# Nanobody variants against ClpS

The target is ClpS from Bacteroidota, an adaptor of the Clp protease system. The site is mostly helical, bordered by a short strand and a loop, and mixes hydrophobic, polar and charged side chains. Nothing here has been assayed: structures and effects on binding are all computed.

Target sequence: MIYDVYMEKTKEKTITQEVTGTIDVKDLILFNDDVNTFDYVIGCLVEVCGHTYEQAEQCATIAHLKGKCPIKIGTYEELKPLCDELTRLKLTVSIK

Starting nanobody: EVQLLESGGGLVQPGGSLRLSCAASGFTVSSSAMSWVRQAPGKGPEWVSAILSRDGWTLYADSVKGRFTISRDNSKNTLYLQMNSLRAEDTAVYYCAKPTGFSSFGFEYRGQGTLVTVSS

Predicted structure:
């Protein structure tokens, strides 16, 4: 039973695997912190996440005022390098 | 030297309206995100609204959405908060704020505040 389903899905999964990212979508979340300046955070989002200044200011403002903000959506594999770099830059981020 | 001077507060009945003003000096109000923060007696500060520097995008606390409008007049270097449909729970000292730190309320420049009292 599981093997038969696996073999059929493997054939169709070659095509579906190329679009599997749609079922494993996660959020990269930025949290506020007591250490960084508002402008530093904006700069990090522009440089690391490729946000426009306007998008980065929106995200930073939401995190500043509401405590957290989703800043990027993607698969874990897409988000992990961004999460690691933002963490290295001393921002508080997580993938959820 | 950054200075912020709030005005326009007063006593108003429920359902009434007020417009608060915040005169800024020492910086250009459009060069920074700006916000309104309020503090009710005996409570901690609560953010109310924000307007962003470049695109003028606005953000509101859920408690004031649809009733309050933040705006600015760059020629007068002044931030405004139009408050409509006021409720007793809106009673607070209102501050305009320019953030410097990322933490909420920790490193913002604020003025002396303007008192809004909503009472029958």
């Amino acid at each position: 039973m599981i093997y038969d389903v696996y073999m059929e899905k493997t054939k169709e999964k070659t095509i579906t695997q190329e679009v599997t990212g749609t079922i494993d979508v996660k959020d990269l979340i930025l949290f506020n912190d007591d250490v960084n300046t508002f402008d530093y955070v904006i700069g990090c989002l522009v440089e690391v996440c490729g946000h426009t200044y306007e998008q980065a200011e929106q995200c930073a403002t939401i995190a500043h005022l509401k405590g957290k903000c989703p800043i990027k959506i993607g698969t874990y594999e897409e988000l992990k390098p961004l999460c690691d770099e933002l963490t290295r830059l001393k921002l508080t981020v997580s993938i959820k | 030297e950054v200075q912020l001077l709030e005005s326009g507060g007063g006593l108003v009945q429920p359902g009434g309206s007020l417009r608060l003003s915040c005169a800024a000096s020492g910086f250009t109000v459009s060069s920074s995100a700006m916000s309104w923060v309020r503090q009710a007696p005996g409570k901690g500060p609560e953010w109310v609204s924000a307007i962003l520097s470049r695109d003028g995008w606005t953000l509101y606390a859920d408690s004031v959405k649809g009733r309050f409008t933040i705006s600015r007049d760059n020629s007068k270097n002044t931030l405004y908060l139009q408050m409509n449909s006021l409720r007793a729970e809106d009673t607070a000292v209102y501050y305009c704020a320019k953030p410097t730190g990322f933490s909420s309320f920790g490193f913002e420049y604020r003025g002396q505040g303007t008192l809004v009292t909503v009472s029958s």

Numbering is sequential along each chain and follows no antibody scheme. Each candidate is made from, and compared with, the best design so far, called the parent.

1. The binder is altered by changing leucine 52 to threonine in CDR2, and its predicted grip tightens greatly. Leu52 lies against target Glu57, Gln58 and Thr61, whereas Thr52 leaves Thr61, and binder Leu59 now reaches target Lys66. A smaller, more polar side chain probably suits this polar helix face. The change is carried forward.

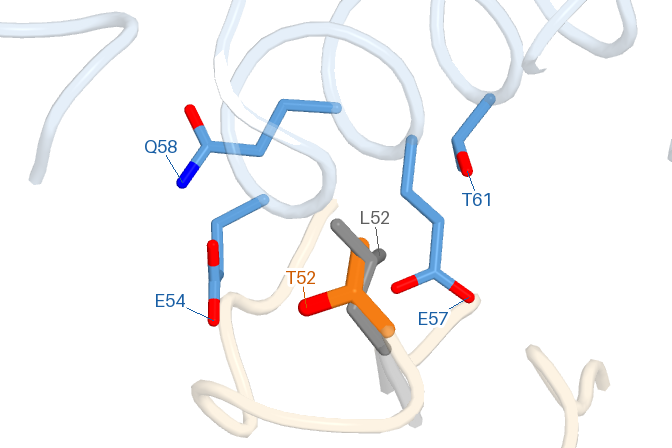
Leucine 52 to threonine, with the old side chain gray, the new one orange, and target Glu54, Glu57, Gln58 and Thr61 blue. Throughout, dashed lines are the polar contacts of just the one model drawn; the description keeps to bonds found in a majority of the models.

2. The model estimates that changing leucine 59 to aspartate and phenylalanine 102 to leucine diminishes binding. In CDR2, Asp59 trades packing against target Ile62, Leu65 and Lys66 for a salt bridge to Lys66. In CDR3, Leu102 stays in the largely hydrophobic pocket that held the ring but loses target Leu30 and His64. Either loss of packing could be responsible.

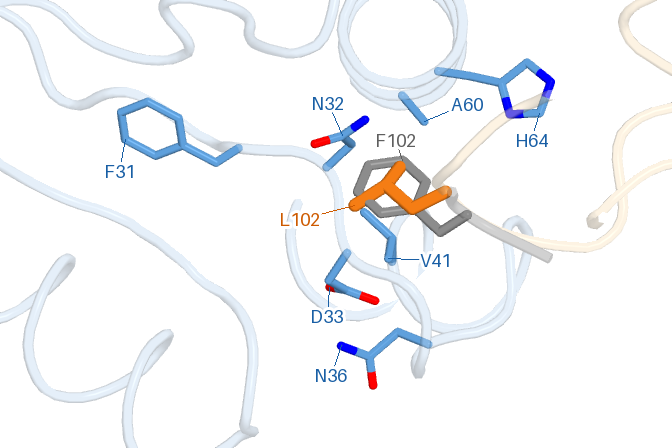
Phenylalanine 102 to leucine, near target Asn32, Val41, Ala60 and His64.

3. The phenylalanine 102 to threonine variant's predicted grip is far looser than the parent's. Phe102 sits among target Leu30, Asn32, Val41, Ala60, Ala63 and His64, with a backbone hydrogen bond to Asn36. Thr102 only grazes target Thr37, and binder Thr100 loses its backbone bond to target Phe38. Threonine seems too small and polar to anchor the loop.

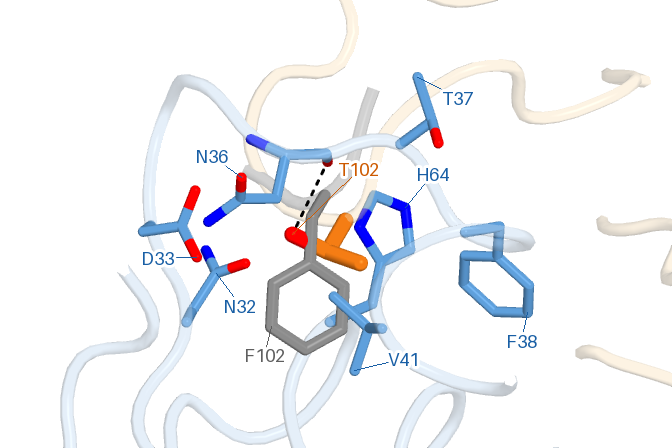
Phenylalanine 102 to threonine, near target Asn36, Thr37, Phe38 and Val41.

4. Changing serine 53 to threonine in CDR2 loosens the modelled grip sharply. Both residues hydrogen-bond to target Glu57 through backbone and side chain, and threonine adds packing against it. The contacts do not explain the loss.

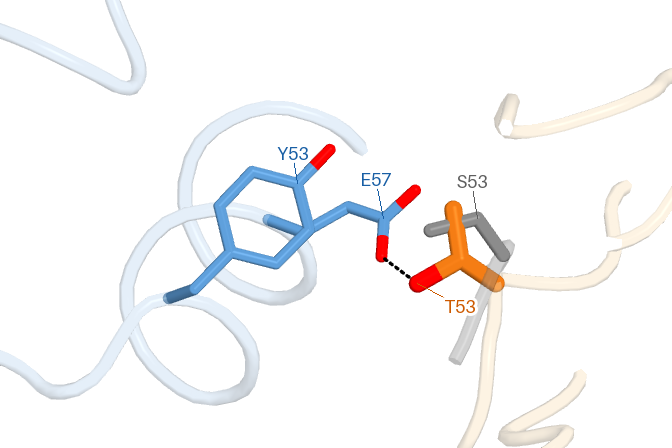
Serine 53 to threonine, beside target Tyr53 and Glu57.

5. By the model's estimate, changing serine 35 to glutamate and serine 104 to proline boosts binding. In CDR1, Ser35 has no lasting target contact, while the longer Glu35 hydrogen-bonds to target His64. In CDR3, Pro104 gives up serine's hydrogen bond to target Asn32 and rests against His64, although binder Ser103 loses its backbone bond to that histidine. Proline may also stiffen the loop, but the credit cannot be divided. Both changes are carried forward.

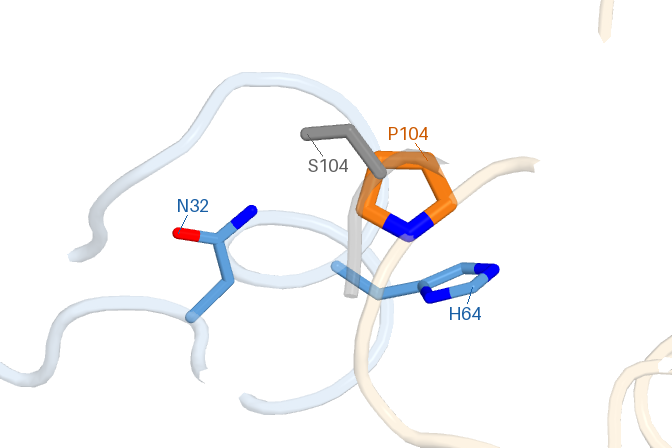
Serine 104 to proline, with target Asn32 and His64.

6. The phenylalanine 102 to glutamine variant's computed grip is much looser than before. Gln102 forfeits the pocket contacts and the backbone bonds to target Asn36 and His64, merely brushing Thr37. A polar amide is probably a poor substitute for a ring among hydrophobic side chains.

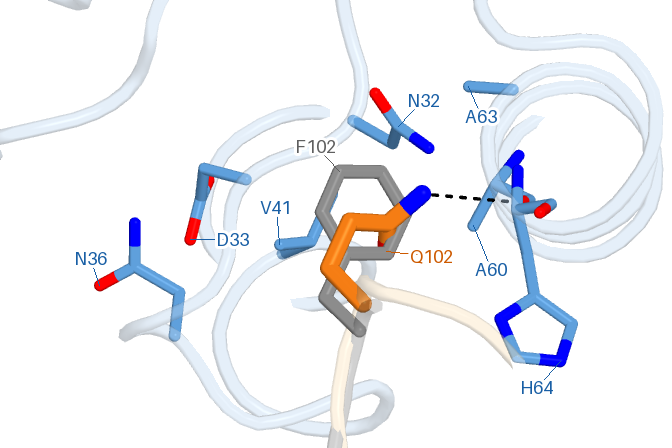
Phenylalanine 102 to glutamine, near target Asn36, Val41, Ala60, Ala63 and His64.

7. The binder is altered by changing glutamate 35 to asparagine and aspartate 55 to leucine, and its predicted grip loosens greatly. In the parent, Glu35 hydrogen-bonds to target His64, and Asp55 in CDR2 to target Gln58. Both bonds may be lost, but the candidate cannot be placed reliably on the target, so its contacts are unknown.

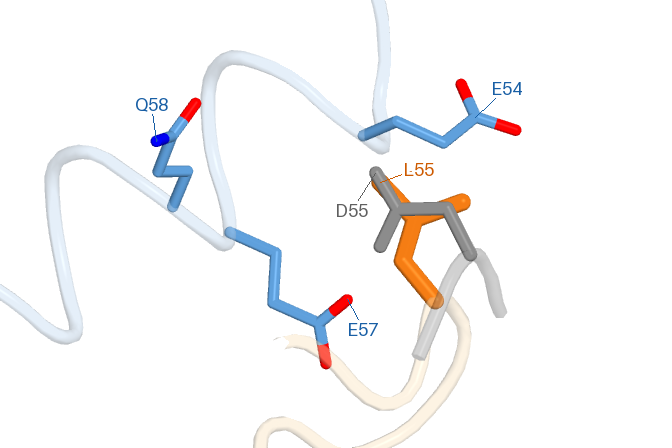
Aspartate 55 to leucine, with target Glu54, Glu57 and Gln58.

8. The model estimates that changing threonine 52 to leucine and leucine 59 to aspartate greatly diminishes binding. Leu52 regains target Thr61, Asp59 swaps packing against target Ile62 and Lys66 for the Lys66 salt bridge, and binder Asp55 loses its bond to target Gln58. Candidate 1 suggests that Leu52 accounts for some of the loss, and an exposed salt bridge may be poor compensation for nonpolar contact.

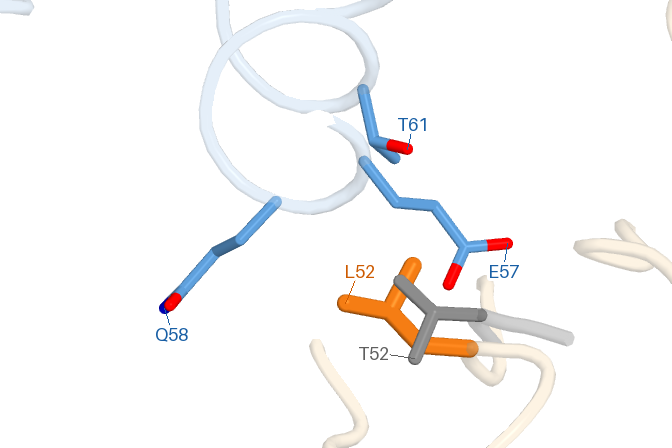
Threonine 52 to leucine, beside target Glu57, Gln58 and Thr61.

9. The serine 103 to tyrosine variant's expected grip is about the same as before. This CDR3 residue keeps its backbone bond to target Asp33 and extends its packing from Asp34 to Asn32 and Asp33. Extra contact with this polar loop appears to add little, and the parent keeps serine.

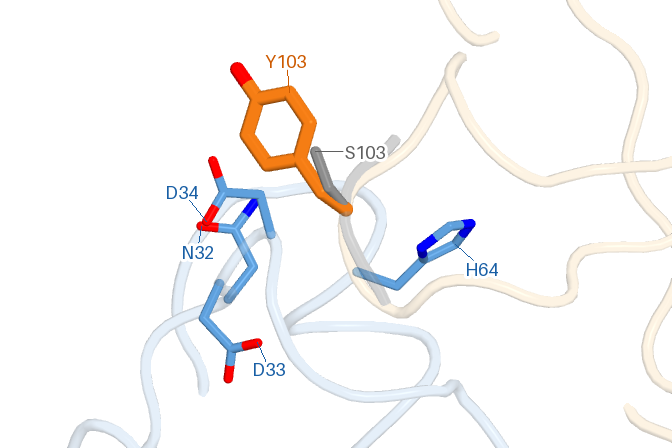
Serine 103 to tyrosine, with target Asn32, Asp33, Asp34 and His64.

10. Changing tryptophan 57 to threonine in CDR2 greatly loosens the predicted grip. The indole spans target Gln58 and Ile62, while Thr57 touches and hydrogen-bonds to Gln58 but misses Ile62. Nearby, binder Thr52 and Leu59 pick up target Thr61 and lose Gln58 and Lys66, respectively. The broad ring probably provides coverage of the helix that a hydrogen bond cannot replace.

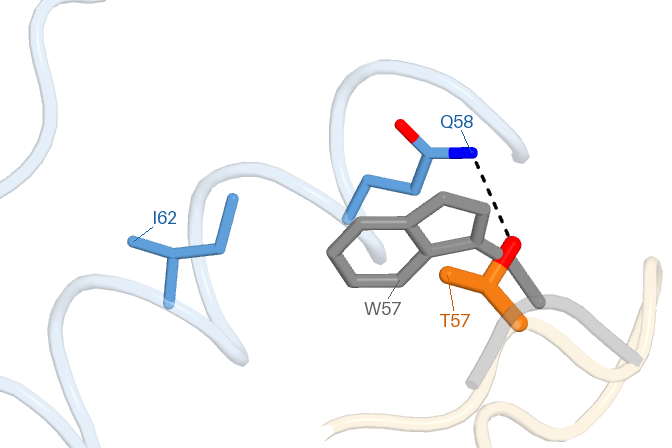
Tryptophan 57 to threonine, beside target Gln58 and Ile62.

11. Changing aspartate 55 to asparagine and glycine 101 to glutamate is estimated to diminish binding severely. Asn55 removes a negative charge near target Glu57 but loses the hydrogen bond to Gln58, which binder Thr52 also leaves. In CDR3, Glu101, like glycine, only skims target Asn36, Thr37, Phe38 and His64. The cost could lie in the lost bond or in the loop's need for glycine's flexibility.

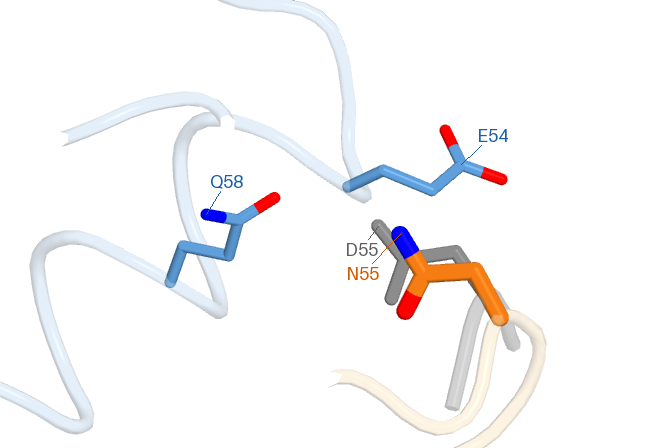
Aspartate 55 to asparagine, with target Glu54 and Gln58.

12. The proline 99 to isoleucine variant's predicted grip is tighter than before. Pro99 in CDR3 hardly reaches target His64, whereas Ile99 packs against both Phe38 and His64, plausibly filling a gap beside these rings. Binder Phe102 gains target Phe31, a backbone bond to target His64 passes from binder Phe102 to Gly101, and binder Ser103 loses its bond to target Asp33. The change is carried forward.

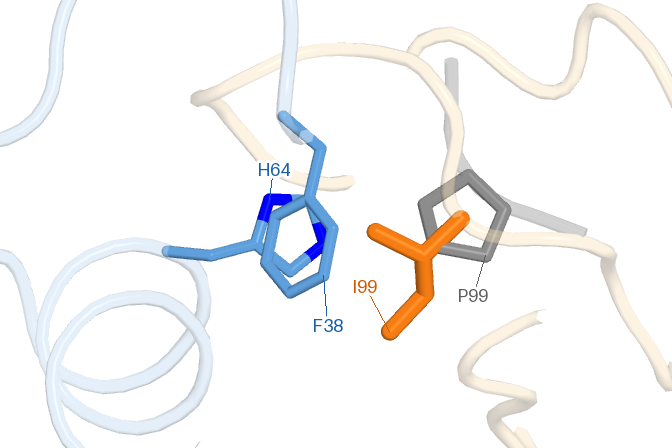
Proline 99 to isoleucine, with target Phe38 and His64.

13. The binder is altered by changing phenylalanine 102 to leucine and proline 104 to glycine, and its modelled grip loosens. Leu102 keeps target Asn32, Val41 and Ala60 but no longer packs against Leu30, Phe31, Ala63 or His64. Gly104 retains only a trace of proline's contact with target His64. An underfilled pocket and a more mobile loop may both contribute.

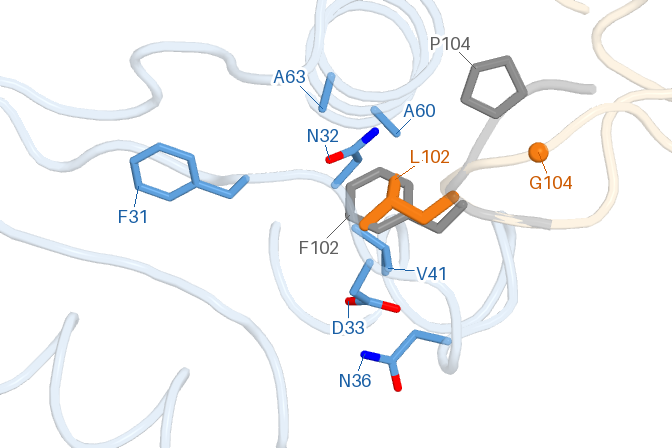
Phenylalanine 102 to leucine and proline 104 to glycine, near target Phe31, Asn32, Val41, Ala60 and Ala63.

14. The model estimates that changing threonine 52 to histidine and arginine 54 to isoleucine, both in CDR2, greatly diminishes binding. His52 adds packing and a hydrogen bond to target Thr61, while Ile54 loses arginine's contact with target Tyr53. Binder Asp55 and Leu59 also lose target Gln58 and Ile62, respectively. Bulk at position 52 may displace its neighbours, though the loss of arginine could matter as much.

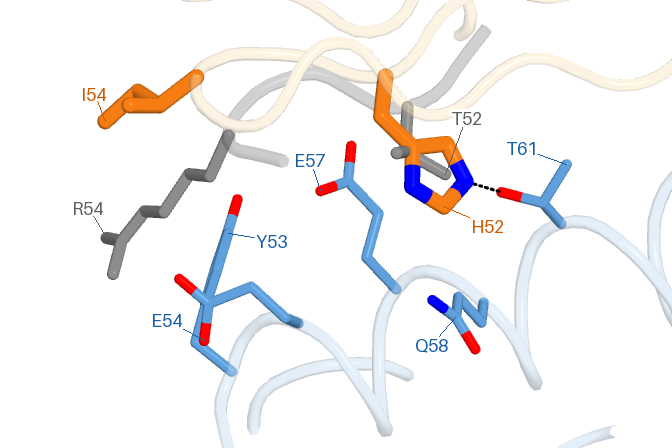
Threonine 52 to histidine and arginine 54 to isoleucine, with target Tyr53, Glu57, Gln58 and Thr61.

15. The isoleucine 99 to valine variant's computed grip is not appreciably tighter or looser than before. Val99 still meets target Phe38 and His64, so the shorter branched side chain seems sufficient. The parent keeps isoleucine.

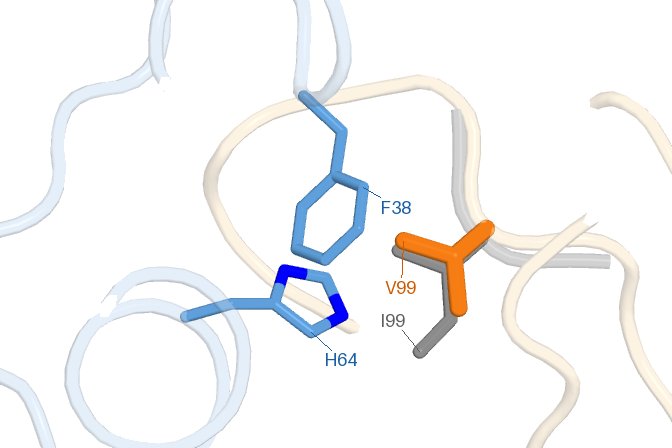
Isoleucine 99 to valine, with target Phe38 and His64.

16. Changing glutamate 35 to serine and phenylalanine 102 to leucine loosens the predicted grip greatly. Ser35 loses the hydrogen bond to target His64, binder Pro104 comes off that histidine, and Leu102 sheds the same pocket contacts as in candidate 13. The larger drop here hints that Glu35 matters, although neither candidate isolates it.

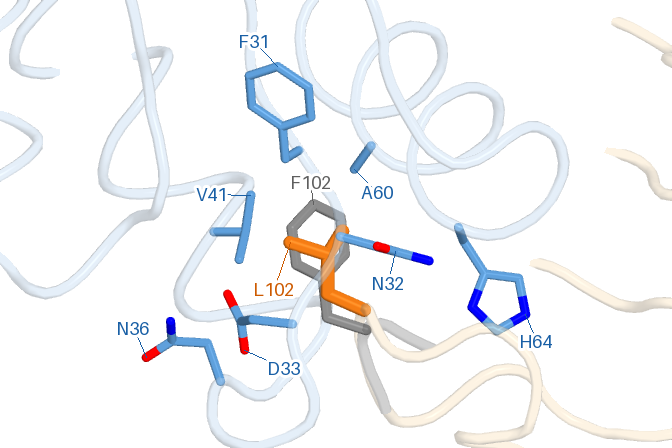
Phenylalanine 102 to leucine, near target Phe31, Asn32, Val41, Ala60 and His64.

The best design overall is candidate 12, which combines serine 35 to glutamate, leucine 52 to threonine, proline 99 to isoleucine and serine 104 to proline. It is predicted to bind far better than the start, and its interface is modelled with confidence.

Final nanobody: EVQLLESGGGLVQPGGSLRLSCAASGFTVSSSAMEWVRQAPGKGPEWVSAITSRDGWTLYADSVKGRFTISRDNSKNTLYLQMNSLRAEDTAVYYCAKITGFSPFGFEYRGQGTLVTVSS

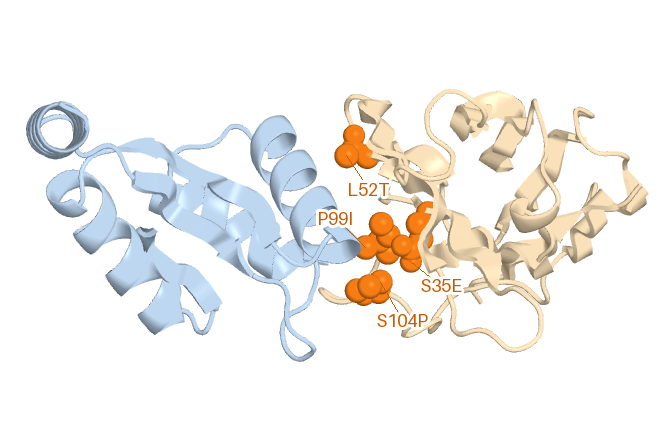
The final complex, with the target pale blue, the binder pale orange and the side chains that differ from the start as orange spheres.

The predictions favor a CDR3 anchored by Phe102 in the pocket lined by target Leu30, Phe31, Val41, Ala60 and Ala63. Threonine and glutamine there are very costly, and leucine, tried only alongside other changes, always accompanies a loss. Around target His64, they favor isoleucine or valine at binder position 99, together with the Glu35 and Pro104 pair. Binder position 103 accepts serine or tyrosine.

Along the target helix from Tyr53 to Lys66, the predictions favor a binder with compact Thr52 and Ser53 and a broad Trp57. Binder Arg54, Asp55, Leu59 and Gly101 are worth keeping, though the evidence comes only from paired changes. The modelled results argue against bulk at position 52, even an extra methyl group at 53, and trading hydrophobic packing at 57 or 59 for a hydrogen bond or salt bridge.